# Nanobody substitutions at a transposase interface

The target is a bacterial transposase IS200-like domain-containing protein.

Target sequence: MSAHSKLSTAWHHAPLHRLAEQGIYMVTAGTYQKTHFFRDPARLELLQRHLLDYAADFGWGLQVWAVFSNHYHFVAQSPADPKNLSKFLGKLHMKTAQAVNGLDGVGGRKVWHQFWDSHITFENSYWPRLRYVQENPVRHGLVKVATEYAWCSARWFERTAESSVRRKMESYKFDQLEVYDDF

Starting nanobody, numbered sequentially along its chain: EVQLLESGGGEVQPGGSLRLSCAASGFTLGSSIMSWYRQAPGKQREWVSTIYYKGRTLYAESVKGRFTISRDNAKNTLYLQMSSLRAEDTAVYYCAKFEAYTPSDNPYEIPVYWGQGTLVTVKP

The two are predicted to dock like this:
């Protein structure tokens, strides 16, 4: 008699990416040496636009995101084949590196360091991570209120989410997450 | 209604200094991301500097070490202290505030509030 499998991906921070399972993922990526390559509003807009466009192209349903001058975070629903994450992020990193290197008049410069992903399988892991991503601009001291940061999902979430969803997310603590977050 | 009013431009000799001001109304400047831009004749508007809520600053490479962005929250006013000015710094200078992005809006641009600008001329 077979029991229902509770197989879940253990949280880990290793750069080896194991995307065998469809579900909700948190992704973080940082620039090489934490350099602020995306340092002005036009470059932040470029990074956010490419993130949104390529997520859609590869079938990743973004739920929250925030992009910064030297890193980004998002939480997204995977497509049926989550193994394409490395292709999605590879294209994102290649195209945004080409663009920012072009703006700086350089060639062959390394822009991205690496990315980390984790499969989220529990509600008590999910809601704090949504909140963490949305509050990240405040955590970095960039704005006083998350909806004042132009290069994230906070304003979109405020306008589109039901009040019960917003209240549920706000009821979770997020300060103790161990996430790559150097700004 | 967000309003931004720049002042302090003028003519200056190479190597000289100026301080630009941007008086803001309709929002709390010290709680926002504020930027300076400039536009030289016949060129596109280019980013100069940004100041964040907690005071971190970023600069375009061409002005780093010569320009300083700052603010006075009690006066709701943004500043750009310019020193070691060069002929290539000649431009109309604008302060800017960005609106929050929303995916349901036009995905090709994020709305920006601009001032009317103040002219800085560095003599040849």
């Amino acid at each position: 008699m077979s029991a229902h499998s509770k197989l879940s991906t253990a949280w880990h921070h290793a750069p080896l990416h194991r995307l065998a399972e469809q579900g909700i993922y948190m992704v973080t990526a940082g620039t090489y040496q934490k350099t602020h390559f995306f340092r002005d509003p036009a470059r932040l807009e470029l990074l956010q636009r490419h993130l949104l466009d390529y997520a859609a192209d590869f079938g990743w349903g973004l739920q929250v995101w925030a992009v910064f001058s030297n890193h980004y975070h998002f939480v997204a629903q995977s497509p049926a084949d989550p193994k394409n994450l490395s292709k999605f992020l590879g294209k994102l990193h290649m195209k945004t590196a080409q663009a920012v290197n072009g703006l700086d008049g350089v060639g062959g410069r390394k822009v991205w360091h690496q990315f980390w992903d984790s499969h989220i399988t529990f509600e008590n892991s999910y809601w704090p991570r949504l909140r963490y991503v949305q509050e990240n601009p405040v955590r970095h001291g960039l704005v006083k209120v998350a909806t004042e940061y132009a290069w994230c999902s906070a304003r979109w979430f405020e306008r589109t989410a039901e009040s019960s969803v917003r209240r549920k997310m706000e009821s979770y603590k997020f300060d103790q997450l161990e996430v790559y977050d150097d700004f | 209604e967000v309003q931004l009013l720049e002042s302090g431009g003028g003519e200056v000799q190479p190597g000289g200094s100026l301080r630009l001001s941007c008086a803001a109304s309709g929002f709390t400047l010290g709680s926002s991301i504020m930027s300076w831009y400039r536009q030289a004749p016949g060129k596109q508007r280019e980013w100069v500097s940004t100041i964040y809520y907690k005071g971190r600053t970023l600069y375009a490479e061409s002005v780093k070490g010569r320009f300083t962005i700052s603010r006075d929250n009690a006066k709701n006013t943004l500043y750009l202290q310019m020193s070691s000015l060069r002929a290539e710094d000649t431009a109309v200078y604008y302060c800017a505030k960005f609106e929050a992005y929303t995916p349901s809006d036009n995905p090709y641009e994020i709305p920006v509030y601009w001032g009317q600008g103040t002219l800085v001329t560095v003599k040849p």

All structures and effects on binding are computed estimates, and none has been tested experimentally.

## The CDR2 and CDR3 contacts

The first mutant carries Y52->F + P107->W. In the starting nanobody, our initial reference, Y52 of CDR2 rests against target L142, while P107 of CDR3 has no steady partner. The pair ranks lower. The mutant cannot be placed reliably on the target, so contacts cannot explain the drop or assign it to either substitution.

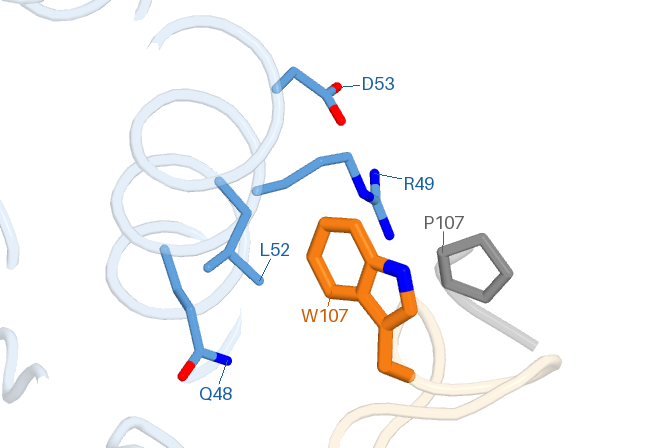
P107->W near target Q48, R49, L52 and D53, with the old side chain gray, the new one orange and target residues blue. Dashes in these pictures mark polar contacts in a single prediction; some don't hold up in repeat predictions, and the text doesn't count them.

Next comes L58->Y + Y101->F. L58 in CDR2 lies against target R39, and Y101 in CDR3 only grazes target A150 and R155. This combination is predicted to boost binding and becomes the reference.

Y58 keeps the contact with target R39 and adds hydrogen bonds to target H36 and S69, which a leucine side chain cannot make. F101 settles among target L7, Q48, L52 and W65, with a main-chain hydrogen bond to target A150. Either the added polar contacts or the burial of a ring in this largely hydrophobic patch could account for the gain.

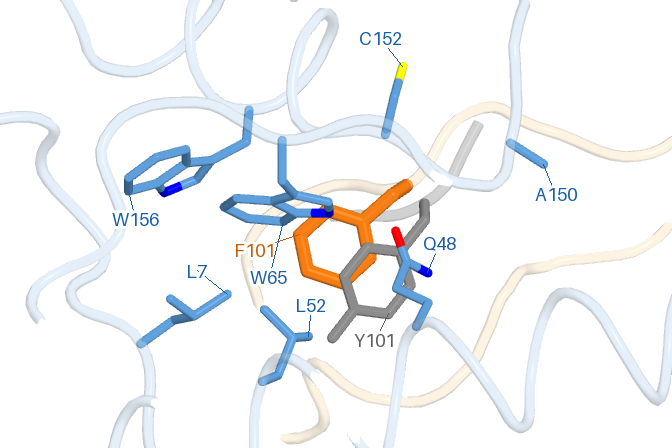
Y101->F among target L7, Q48, L52, W65 and A150.

Y108->R replaces a CDR3 tyrosine that touches target H4, R49, L52 and D53 and hydrogen-bonds to that aspartate. The mutant ranks lower than the reference. R108 forms a salt bridge with target D53 but gives up the ring's other contacts. A charge pair may bring little here, since both partners must shed water to form it.

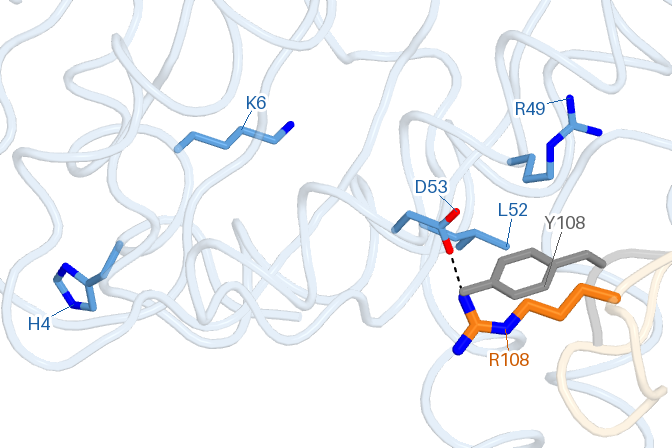
Y108->R beside target H4, R49, L52 and D53.

In CDR2, R56->D reverses the charge of a residue that leans on target F183. The substitution is predicted to diminish binding. D56 finds no lasting partner, binder Y58 loses its hydrogen bond to target S69, and binder Y108 leaves target H4. A short, charged side chain is probably a poor neighbor for the target's phenyl ring.

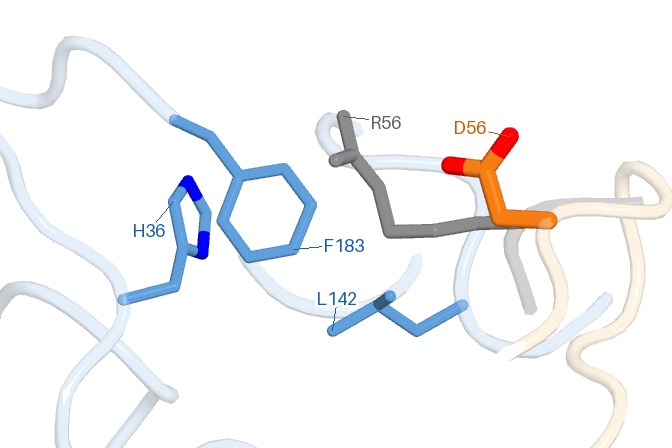
R56->D with target H36, L142 and F183.

## Around the target's 140–144 segment

S31->G + Y52->L alters CDR1 and CDR2 together, where S31 touches target K144 and Y52 meets target L142. This mutant ranks far lower.

G31 makes a main-chain hydrogen bond with target K144, and the new leucine still reaches target L142. Despite some added contacts elsewhere, binder I33 loses target W151 and binder Y58 loses its bond to target S69. Glycine's flexibility or the missing aromatic ring may unsettle the loops, but the two effects cannot be separated.

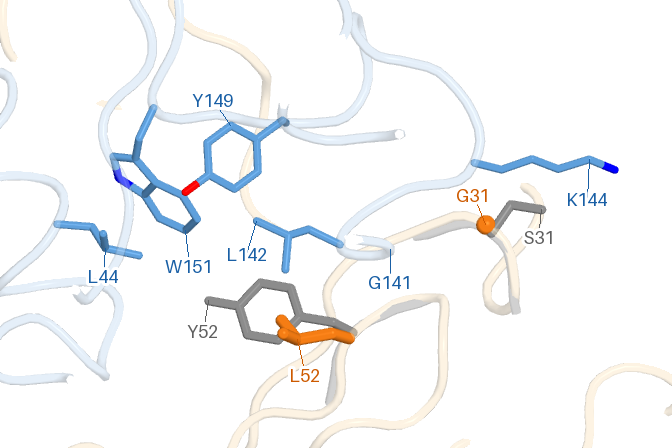
S31->G + Y52->L near target G141, L142, K144, Y149 and W151.

R56->Q puts a neutral amide in place of the arginine beside target F183. Predicted binding is essentially unchanged, and the reference stays. Q56 hydrogen-bonds to the backbone of target H140, while binder Y58 and Y108 lose some of their interactions. These changes may cancel, and the positive charge at position 56 appears dispensable.

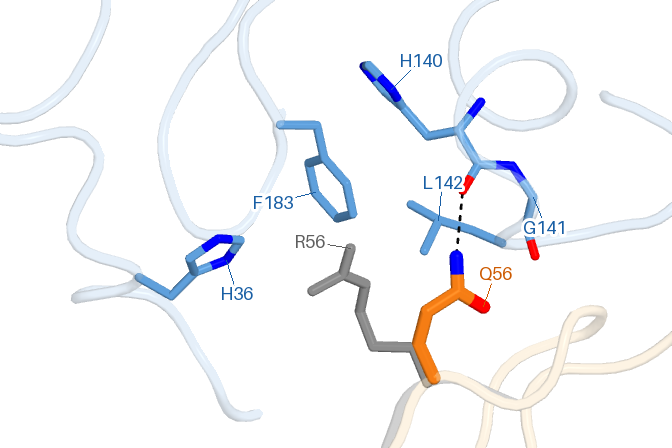
R56->Q near target H140, G141, L142 and F183.

Y58->E + A100->Q changes the tyrosine bonded to target H36 and S69, along with a CDR3 alanine that touches target R155. Together they are predicted to diminish binding.

E58 retains only the contact with target R39. Q100 reaches target T147 and E148 and makes a backbone hydrogen bond to target R155, while binder D105 gains a salt bridge to target R159. Losing the tyrosine's interactions may outweigh these additions, although the glutamine could also carry a cost.

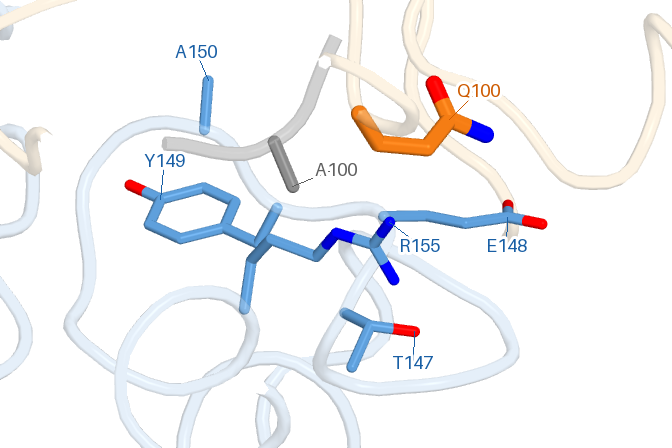
A100->Q beside target T147, E148 and R155.

I33->V trims a carbon from a CDR1 side chain that sits against target V143, Y149 and W151. The mutant ranks higher, so V33 joins Y58 and F101 in the reference.

Valine keeps only the contact with target W151, but its neighbors gain: binder S31 makes a main-chain hydrogen bond with target K144, and binder S32 bonds to target E148. The smaller residue probably lets CDR1 sit closer to the target, a reason to look beyond the substituted position when judging a change.

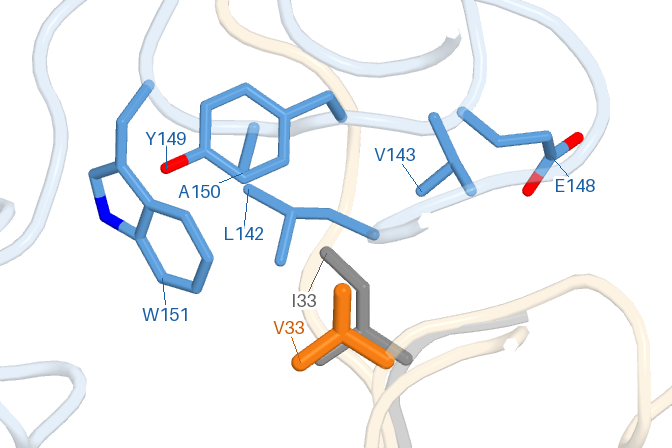
I33->V with target V143, E148, Y149 and W151.

K54->R exchanges basic residues in CDR2, where the lysine touches target G141 and bonds to it backbone to backbone. The result ranks lower. Arginine preserves both interactions, and the only contact lost is between binder F101 and target Q48. The local contacts do not explain this outcome.

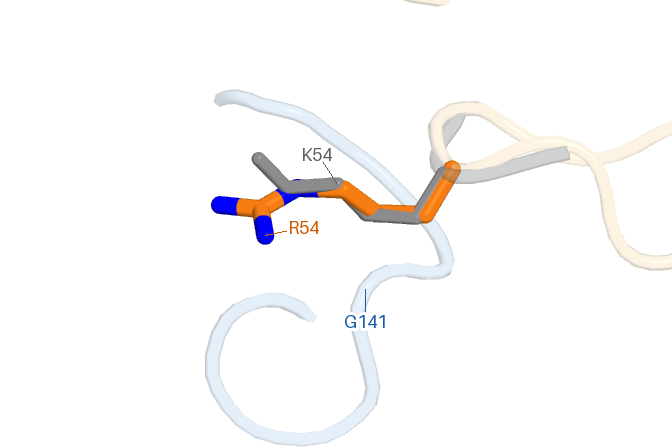
K54->R next to target G141.

## CDR3 and the target's helices

Y108->I replaces a tyrosine that, in the current reference, touches and hydrogen-bonds to target R49 and D53. It is predicted to diminish binding. I108 merely brushes target H4. The lost interactions may contribute, or a side chain branched close to the backbone may suit this part of the loop poorly.

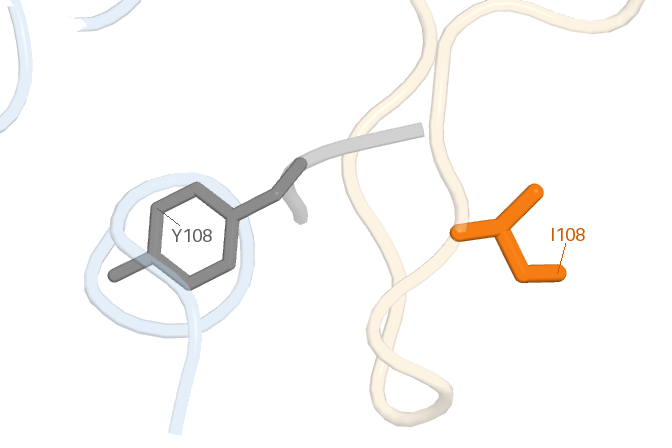
Y108->I, with the old binder laid onto the new pose and no target residue close enough to draw.

In Y52->I + E99->W, the CDR2 tyrosine against target L142 changes alongside a CDR3 glutamate that skims target A150. The pair ranks far below the reference. Modeling yields no trustworthy arrangement of the complex, leaving the new contacts unknown. All three mutants lacking Y52 fare poorly, which suggests that it matters, but each includes a second substitution.

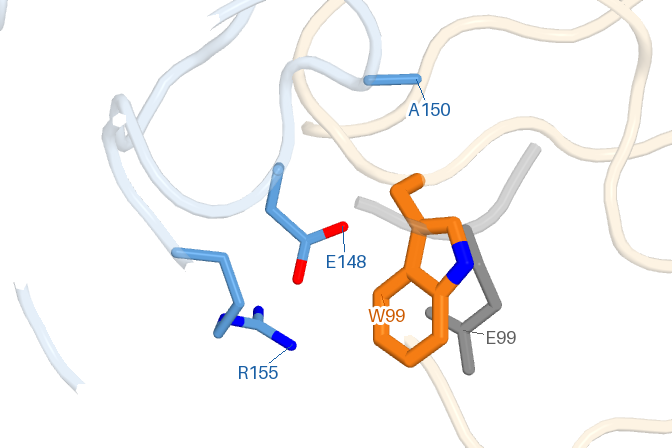
E99->W near target E148, A150 and R155, with the mutant laid onto the reference's pose.

F101->Y restores the hydroxyl on a ring that lies among target Q48, L52 and W65. The ranking hardly moves, and F101 is retained. Y101 keeps the main-chain bond to target A150 and contacts target L52, W65 and W156. Either ring seems to fit, which points to L58->Y as the likelier source of the earlier joint gain, though the reference now also contains V33.

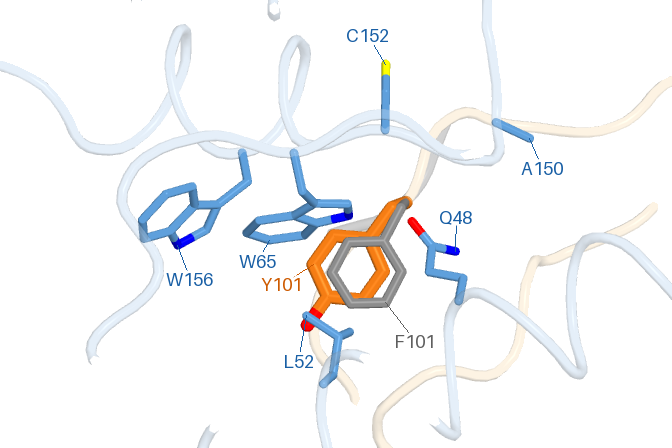
F101->Y among target Q48, L52, W65, A150 and W156.

Y108->P again removes the tyrosine's contacts with target R49 and D53. This mutant ranks about level with the reference and is not carried forward. P108 makes only glancing contact with target R49, so lost contacts alone cannot explain the arginine and isoleucine results. Proline may compensate by holding the loop in a suitable shape.

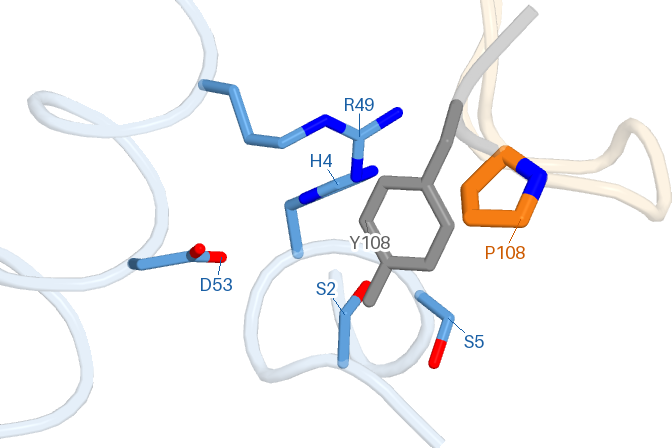
Y108->P near target H4, R49 and D53.

P103->N + I110->F changes two CDR3 residues: the proline rests on target W156, and the isoleucine on target A150 and W151. The combination is predicted to diminish binding sharply.

N103 has no stable contact, whereas F110 keeps both partners and adds target E45. Removing a rigid, nonpolar ring from a tryptophan surface is a plausible cause, but crowding by the larger phenylalanine cannot be excluded.

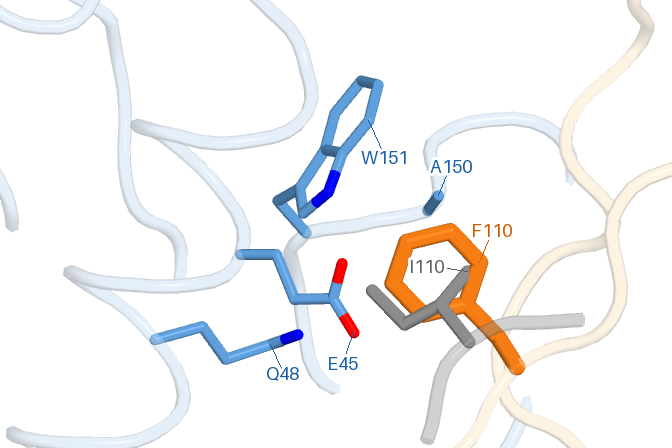
I110->F beside target E45, Q48, A150 and W151.

## CDR2 beside target G141 and L142

R56->I exchanges the arginine against target F183 for a branched hydrocarbon. It is predicted to boost binding and enters the reference. I56 only lightly touches target H140, G141, L142 and F183, so added packing is an unlikely explanation. With aspartate lower and glutamine level, one inference is that this edge favors a nonpolar residue, which costs less to shield from water.

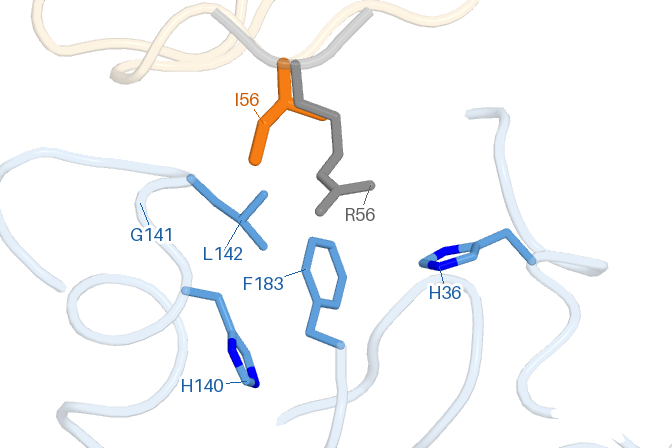
R56->I near target H140, G141, L142 and F183.

Y53->Q replaces a CDR2 tyrosine that spans target G141, V143 and K144 and makes a main-chain hydrogen bond with target L142. The mutant ranks far lower. Q53 keeps that bond and touches target L142, V143 and K144, but binder K54 loses its backbone bond to target G141. The broad, rigid ring may keep the two backbones aligned in a way that flexible glutamine cannot.

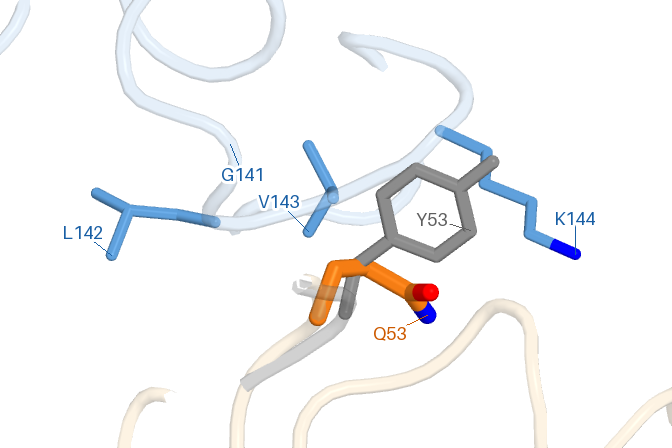
Y53->Q along target G141, L142, V143 and K144.

## The whole interface

The best design carries I33->V + R56->I + L58->Y + Y101->F. It ranks far higher than the starting nanobody, and its interface is modeled with confidence.

Final sequence: EVQLLESGGGEVQPGGSLRLSCAASGFTLGSSVMSWYRQAPGKQREWVSTIYYKGITYYAESVKGRFTISRDNAKNTLYLQMSSLRAEDTAVYYCAKFEAFTPSDNPYEIPVYWGQGTLVTVKP

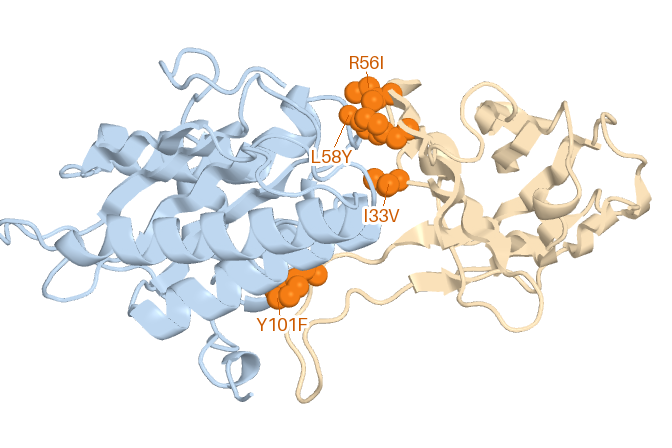
The final complex, with the target pale blue, the binder pale orange and the side chains that differ from the start as orange spheres.

The predictions favor a binder that lays its backbone along target G141–K144, through S31, Y53 and K54. Tyrosine is strongly preferred to glutamine at binder position 53, lysine to arginine more modestly at 54, and Y52 is probably worth keeping. Nearby, the binder does best with a compact valine at 33, a nonpolar isoleucine at 56 and, most likely, a tyrosine at 58 that can hydrogen-bond to target H36.

In CDR3, the models accept either phenylalanine or tyrosine at 101 against target L52 and W65. They favor keeping P103 and I110 together, and allow tyrosine or proline at 108.

They disfavor aspartate at binder position 56, arginine or isoleucine at 108, and the paired substitutions that remove Y52, Y58 or P103. A new salt bridge or extra contact is not enough to raise predicted binding, so each substitution is best judged by the fit of the whole interface.